# Changing an antibody Fv against a PilZ domain-containing protein

The target is a PilZ domain-containing protein from Desulfuromonadia: MTTRVVRGQERKSRRLKARFGVEDLSRIAFLGNASVAGAWVITGQPERVGTLLRLCIYLPDGEEVLVRGRVQWAKKIPPNLIRLSKNAGMGIKFTRFESGLSLFSDYLATLRF

The starting Fv, numbered sequentially along its heavy (HC) and light (LC) chains: VH: QVQLVQSGAEVKKPGSSVKVSCKASGGSFVDELISWVRQAPGQGLEWMGWIMLVTGNTNYAQKFQGRVIITADESSNTAYMELNSLKSEDTAVYYCAKRQPPSLNPFRKHHGRPLAIWGQGTMVTVSS VL: DIVLTQTPLSLPVSLGDQASISCRSSQSLLHSDGENSLHWYLQKPGQSPKLLIYKASNRFSGVPDRFSGSGSGTDFTLKISRVEAEDLGVYFCSQVDRGNRVTFGAGTKLELK

A model of the two together, with the target as the first chain:
Amino acid sequence: MTTRVVRGQERKSRRLKARFGVEDLSRIAFLGNASVAGAWVITGQPERVGTLLRLCIYLPDGEEVLVRGRVQWAKKIPPNLIRLSKNAGMGIKFTRFESGLSLFSDYLATLRF
Amino acid sequence: QVQLVQSGAEVKKPGSSVKVSCKASGGSFVDELISWVRQAPGQGLEWMGWIMLVTGNTNYAQKFQGRVIITADESSNTAYMELNSLKSEDTAVYYCAKRQPPSLNPFRKHHGRPLAIWGQGTMVTVSS
Amino acid sequence: DIVLTQTPLSLPVSLGDQASISCRSSQSLLHSDGENSLHWYLQKPGQSPKLLIYKASNRFSGVPDRFSGSGSGTDFTLKISRVEAEDLGVYFCSQVDRGNRVTFGAGTKLELK
Repeated sequence: MTTRVVRGQERKSRRLKARFGVEDLSRIAFLGNASVAGAWVITGQPERVGTLLRLCIYLPDGEEVLVRGRVQWAKKIPPNLIRLSKNAGMGIKFTRFESGLSLFSDYLATLRF
Repeated sequence: QVQLVQSGAEVKKPGSSVKVSCKASGGSFVDELISWVRQAPGQGLEWMGWIMLVTGNTNYAQKFQGRVIITADESSNTAYMELNSLKSEDTAVYYCAKRQPPSLNPFRKHHGRPLAIWGQGTMVTVSS
Repeated sequence: DIVLTQTPLSLPVSLGDQASISCRSSQSLLHSDGENSLHWYLQKPGQSPKLLIYKASNRFSGVPDRFSGSGSGTDFTLKISRVEAEDLGVYFCSQVDRGNRVTFGAGTKLELK
């Protein structure tokens, strides 16, 4: 009996990466759930609710998505406990795409198959 | 604004390997993708592959699949290209390059951006 | 893989001549947004390639207006209205696909008669 790793399982374990910041894109994080309306940024050091951020989201094919958004919620968890929380970080509501909206939409559509 | 600085020239024997570095400095955090392109003396340009520094994702040209390994040190913004089992035909100048920055147009479906920023090149000579 | 065929491979000129270089693609480079992912480079002796024309017809920053690009789909042309000494070298066309994979034409050497 052979248990083979299916391609679907590999895809589910790969989160998008993003750079983000208030003025520069110096911080890096994985994204949890993401849509054209917003994303969960997984970080132990969230920004305050209401903060305006710029994000660069990296797609697997080598393209980038530039977007601005506002922190809607923030949940700071001590580093030693972050693995025990499914909502650590911050939720971002996207307010303006600077580049790559169509690319992001197309990519997200492929995930629903 | 972005500058790409490569490691120095190398002389190698057939059957050995070479590892060329490419450090990106300055510019924007937006484009993390670095391509490698080589040019044999008097010959054309050959794309070898790319790496995305922040993710480590790679894409290789079919010709080099299995012989080339492109890696990254994201913390230093440095990419490396390693070519194994060298032959005299691998004597070439090896370039790293980055794409033109993306346009500020959210509705574009495919960017197809050209390589606009090139390193100075690294001569690799493979001889007995 | 997409193959780019350049003609001529060698183009002897006198200074002041018009020059025209052709690039033919094995597949259409026209995308659904109306742009062509075909680019032109000049490489002078001992130098790295320099971008001249991107997406078929757009001059890169600092490129003189005597350079123009045209074409769509599979057939593309680079023209130089009046060749100057600084224009001598090897011209390459290049394509970039959706996976950011790149191919180059074999090159056209623009040289004095």

All structures and outcomes here come from computed predictions of the interface, not from measurements.

## HC F29L and V54P

For HC F29L with V54P, predicted binding is far lower. In the starting design, HC Phe29 grazes target Leu25 and Tyr58, while HC Val54 rests on target Ile28 and Tyr58 and makes a backbone hydrogen bond to Lys17. Proline could distort that part of CDR-H2, but the mutant cannot be placed reliably, so this is a guess.

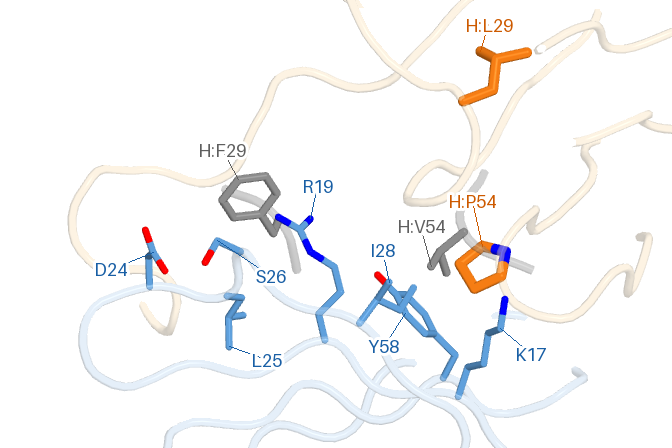
HC V54P and F29L near target Lys17, Leu25, Ile28 and Tyr58, with old side chains gray, new ones orange and target residues blue. In every panel, a dashed line is a polar contact in that particular model; a bond that most other predictions lack is treated as absent in the text.

## HC L104W and P106R

The HC L104W and P106R changes decrease the binder's predicted affinity. HC Leu104 lies against target Glu98, whereas the tryptophan meets Arg54 and Leu66. HC Pro106 sits on target Phe97 and pairs its backbone with Leu101 and Ser102; the arginine finds no lasting partner. The pose shifts, and LC Asn100 loses its hydrogen bond to target Glu63. The shape of CDR-H3 seems to matter.

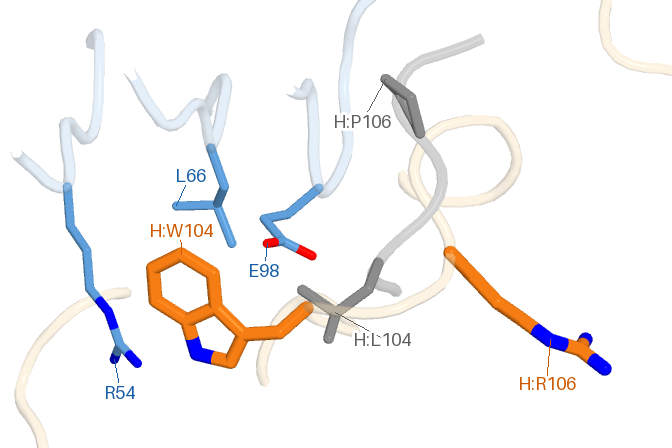
HC L104W and P106R near target Arg54, Leu66 and Glu98, with the old binder laid onto the new pose.

## HC L33R and N105Y

When it comes to HC L33R with N105Y, modelled binding gets much worse. HC Leu33 covers target Gly62, and HC Asn105 bonds backbone to backbone with target Glu98. Such close approaches may leave little room for larger side chains, though the mutant gives no trustworthy pose to inspect.

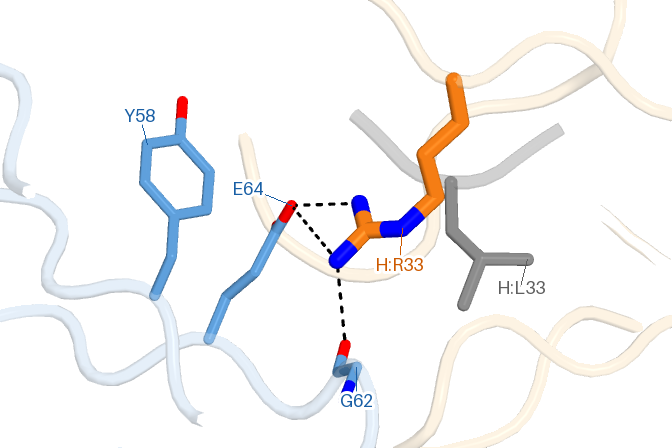
HC L33R beside target Tyr58, Gly62 and Glu64.

## HC F29S and H111R

For HC F29S with H111R, predicted binding is steady. HC Arg111 keeps the histidine's contact with target Leu103 and adds a salt bridge to Asp61, while HC Ser29 gives up the phenylalanine's faint contacts. The effects may cancel, or both may be small. The starting design remains the running best.

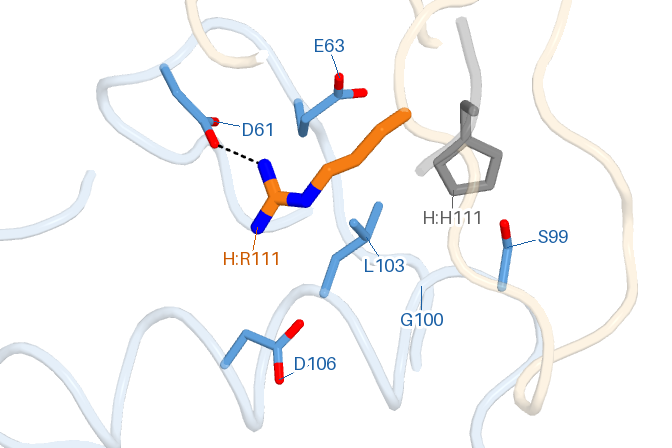
HC H111R among target Asp61, Glu63 and Leu103.

## HC D31L and P106I

Together, HC D31L and P106I sharply decrease predicted affinity. Leucine removes an acid lying close to target Glu64, which looks sensible, but isoleucine replaces the proline seated on target Phe97. No dependable pose emerges. Losing the ring's restraint on the loop is a plausible cause, although the changes cannot be separated.

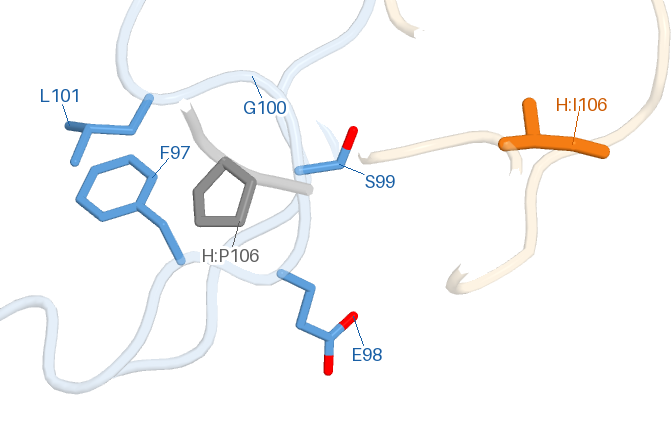
HC P106I near target Phe97, Glu98 and Leu101, with the mutant laid onto the earlier pose.

## HC F29M and R108D

With HC F29M and R108D, computed binding stays about where it was. HC Met29 loses the light touch on target Leu25 and Tyr58, and HC position 108 has no stable partner with either charge. The Fv docks differently, and the contacts do not explain why that costs nothing.

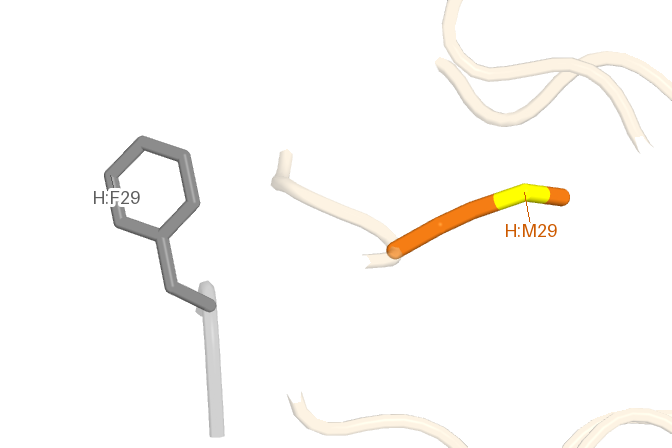
HC F29M, with the old binder laid onto the new pose and no target residue near enough to draw.

## HC L33A and R108G

For HC L33A with R108G, predicted binding is lower. HC Ala33 loses the leucine's contact with target Gly62, HC position 108 still holds nothing, and the pose changes. Leucine may be the size that fits here, though the new glycine could also loosen CDR-H3.

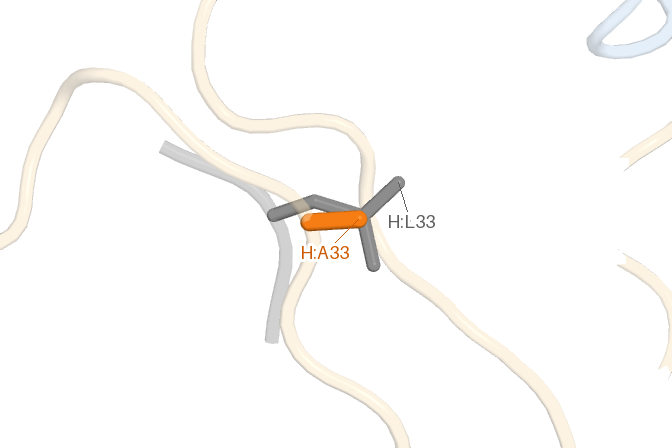
HC L33A, with the old binder laid onto the new pose and no target residue within drawing range.

## HC F29Y and D31N

Within CDR-H1, the HC F29Y and D31N changes increase predicted affinity. Where phenylalanine only brushes the surface, HC Tyr29 settles against target Arg19, Leu25 and Ser26 and makes a backbone hydrogen bond to Tyr58. HC Asn31 hardly reaches target Glu64, but it removes the like charge. Fuller packing and less repulsion may both contribute, and this mutant becomes the running best.

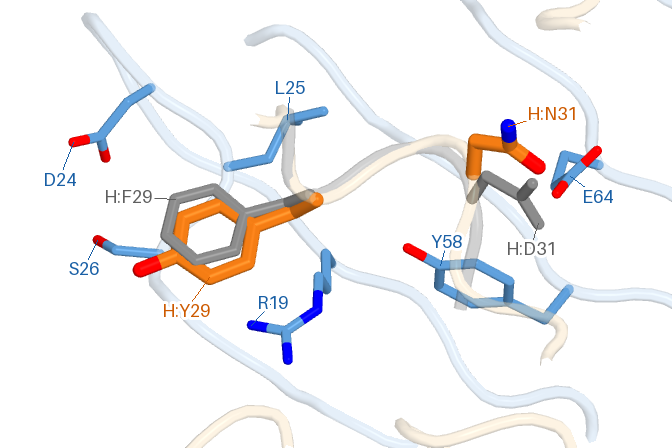
HC F29Y and D31N with target Arg19, Leu25, Ser26, Tyr58 and Glu64.

## HC M52E and R113E

Now, with HC M52E and R113E, modelled binding gets far worse. In the running best, HC Met52 lies over target Tyr58 and Gly62, and HC Arg113 forms salt bridges with target Glu63 and Glu64. The mutant has no convincing pose, probably because it brings carboxylates toward an already acidic stretch.

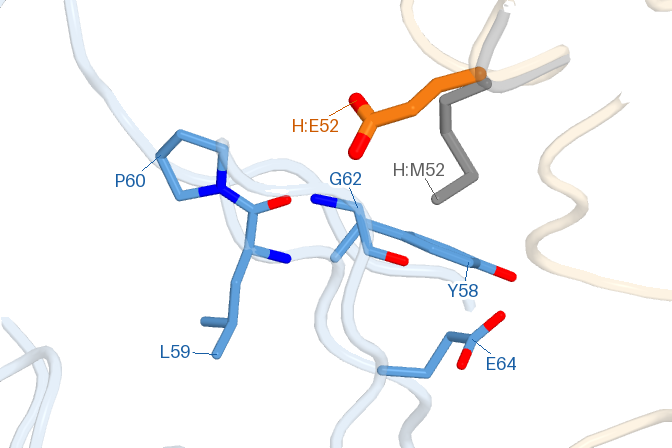
HC M52E near target Tyr58, Gly62 and Glu64, with the mutant laid onto the earlier pose.

## HC V30I and N57D

For HC V30I with N57D, predicted binding is higher. HC Val30 touches target Leu66; isoleucine, a carbon larger, reaches Leu25 as well. HC position 57 makes no persistent contact before or after. The wider hydrophobic contact is the visible candidate, although it is not tested alone, and both changes are carried forward.

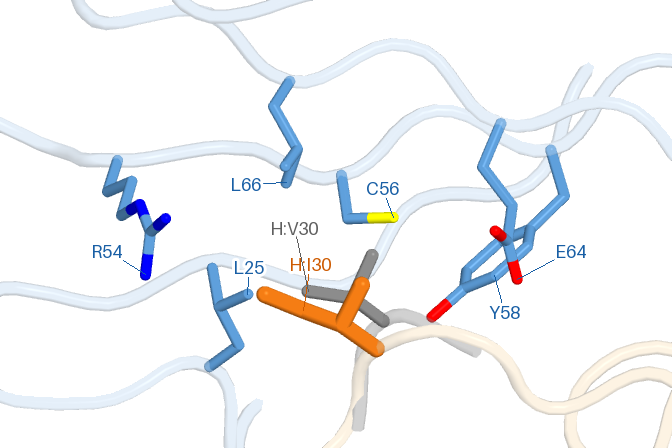
HC V30I with target Leu25, Tyr58 and Leu66.

## HC E32Y and P106N

The HC E32Y and P106N changes decrease the Fv's expected affinity. HC Glu32 has a salt bridge to target Arg19 and a backbone hydrogen bond to Glu64, while HC Pro106 rests on target Phe97 and Glu98. Neither replacement holds on to the target, and the pose shifts. HC Ile30 gains backbone hydrogen bonds but leaves target Leu66, and the rearrangement apparently fails to cover the losses.

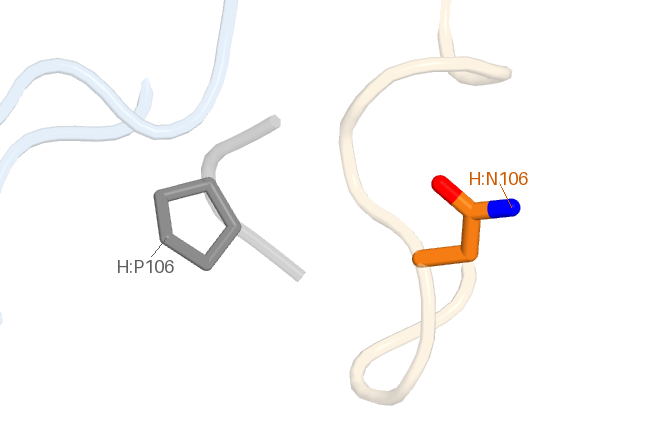
HC P106N, with the old binder laid onto the new pose and no target residue close enough to show.

## HC N31D and V54I

When it comes to HC N31D with V54I, predicted binding stays roughly level. HC Asp31 trades the asparagine's backbone hydrogen bond to target Glu64 for a like-charge approach. HC Ile54 keeps the valine's contacts and also leans on target Lys17, perhaps offsetting that cost. Neither change is kept.

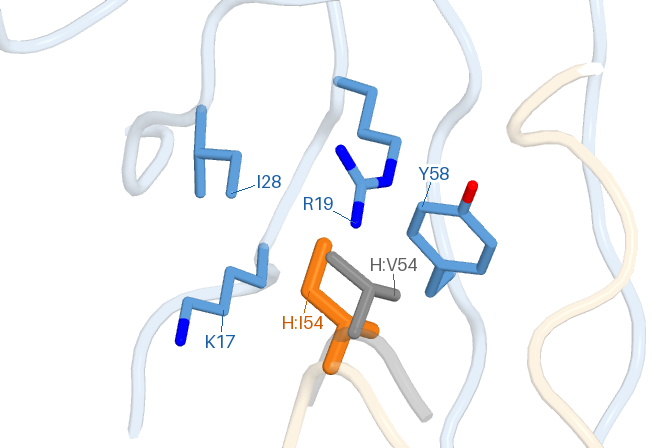
HC V54I among target Lys17, Arg19, Ile28 and Tyr58.

## HC P102F and LC R98Y

For HC P102F with LC R98Y, computed binding is lower. HC Phe102 reaches target Leu66, which the proline does not, but HC Asn105 and Pro106 lose their hold on target Glu98, and HC Arg99 its salt bridge to target Glu63. LC position 98 stays marginal, near target Asp61. The proline may shape the loop, and the lost positive charge may also count.

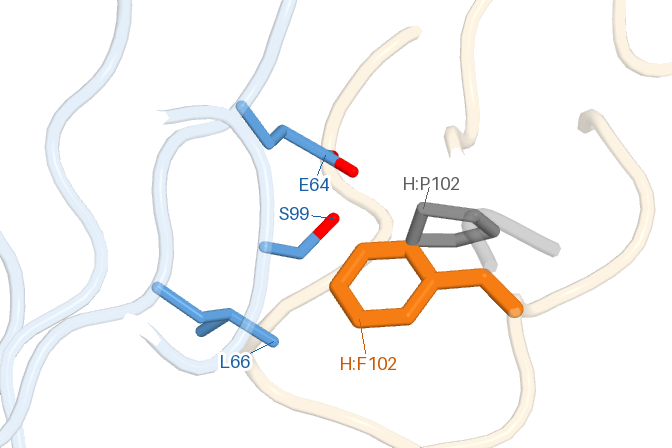
HC P102F near target Glu64, Leu66 and Ser99.

## HC N31Y and LC R98S

Within the binder, HC N31Y and LC R98S decrease predicted affinity. HC Tyr31 lies against target Glu64, but the backbone hydrogen bonds from HC positions 31 and 32 to that residue disappear. LC Ser98 only skims target Asp61. Either a disturbed CDR-H1 or the removal of an arginine near acidic residues could be responsible.

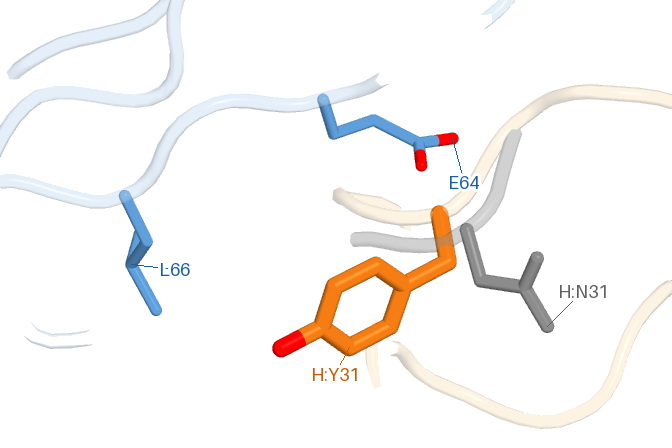
HC N31Y beside target Glu64 and Leu66.

## HC S103P and G112L

Now, with HC S103P and G112L, modelled binding gets better. HC Ser103 scarcely meets the target, whereas the proline makes a backbone hydrogen bond to target Ser99. HC Leu112, like the glycine, just grazes target Glu63. Nearby, HC Pro106 and Phe107 gain backbone hydrogen bonds to target Ser102, and HC His111 bonds to target Glu63. Both changes restrict backbone freedom, so they may steady CDR-H3. This mutant becomes the running best.

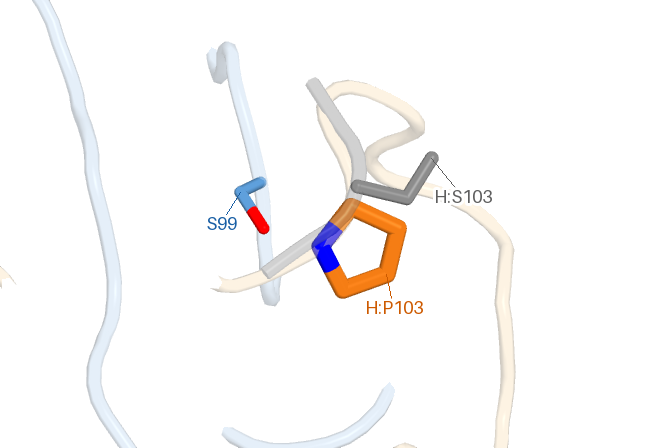
HC S103P next to target Ser99.

## HC E32Y and P103F

For HC E32Y with P103F, predicted binding is lower. HC Phe103 preserves the backbone bond to target Ser99, but HC Tyr32 exchanges the salt bridge to target Arg19 for glancing contacts. HC Arg99 loses its bridge to target Glu63, while HC Lys109 gains one to target Asp106. Both mutants carrying HC Tyr32 fall back, which points to the glutamate, although each also removes a proline.

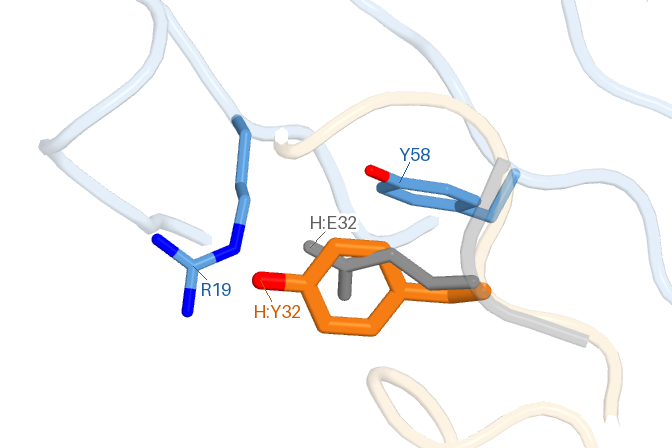
HC E32Y beside target Arg19 and Tyr58.

## HC F29Y, V30I, D31N, N57D, S103P and G112L together

The overall best design carries these six changes, has a confidently modelled interface and is predicted to bind far better than the start: VH: QVQLVQSGAEVKKPGSSVKVSCKASGGSYINELISWVRQAPGQGLEWMGWIMLVTGDTNYAQKFQGRVIITADESSNTAYMELNSLKSEDTAVYYCAKRQPPPLNPFRKHHLRPLAIWGQGTMVTVSS VL: DIVLTQTPLSLPVSLGDQASISCRSSQSLLHSDGENSLHWYLQKPGQSPKLLIYKASNRFSGVPDRFSGSGSGTDFTLKISRVEAEDLGVYFCSQVDRGNRVTFGAGTKLELK

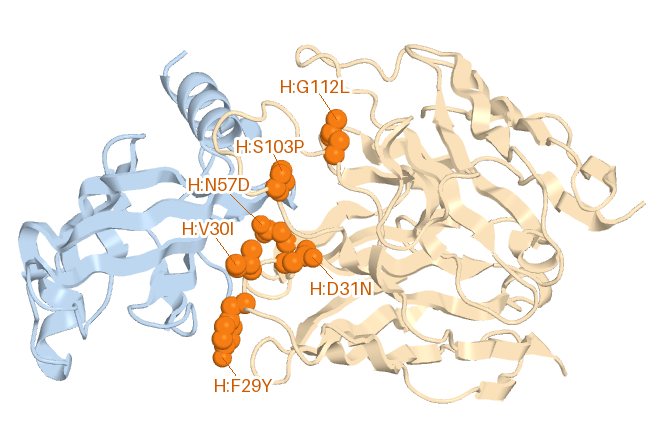
The whole final complex, with the target pale blue, the binder pale orange and side chains that differ from the start as orange spheres.

Since the changes all come in pairs, preferences at single positions are inferences. In CDR-H1 and CDR-H2, the predictions favor close packing: HC Tyr29 and Ile30 around target Leu25, medium hydrophobic side chains at HC 33 and 52 over target Gly62, and valine or isoleucine at HC 54 against target Tyr58.

They also favor matched charges, with HC Glu32 and Glu74 facing target Arg19, HC Arg99 and Arg113 facing target Glu63 and Glu64, and a small, neutral, polar residue at HC 31. CDR-H3 holds target Glu98 to Ser102 largely through its backbone, and does best with prolines at HC 102, 103 and 106 and leucine at HC 112.

The predictions argue against acids at HC 52 and 113, proline at HC 54, tyrosine at HC 31 or 32, and bulky CDR-H3 replacements that gain a side-chain contact while backbone hydrogen bonds are lost.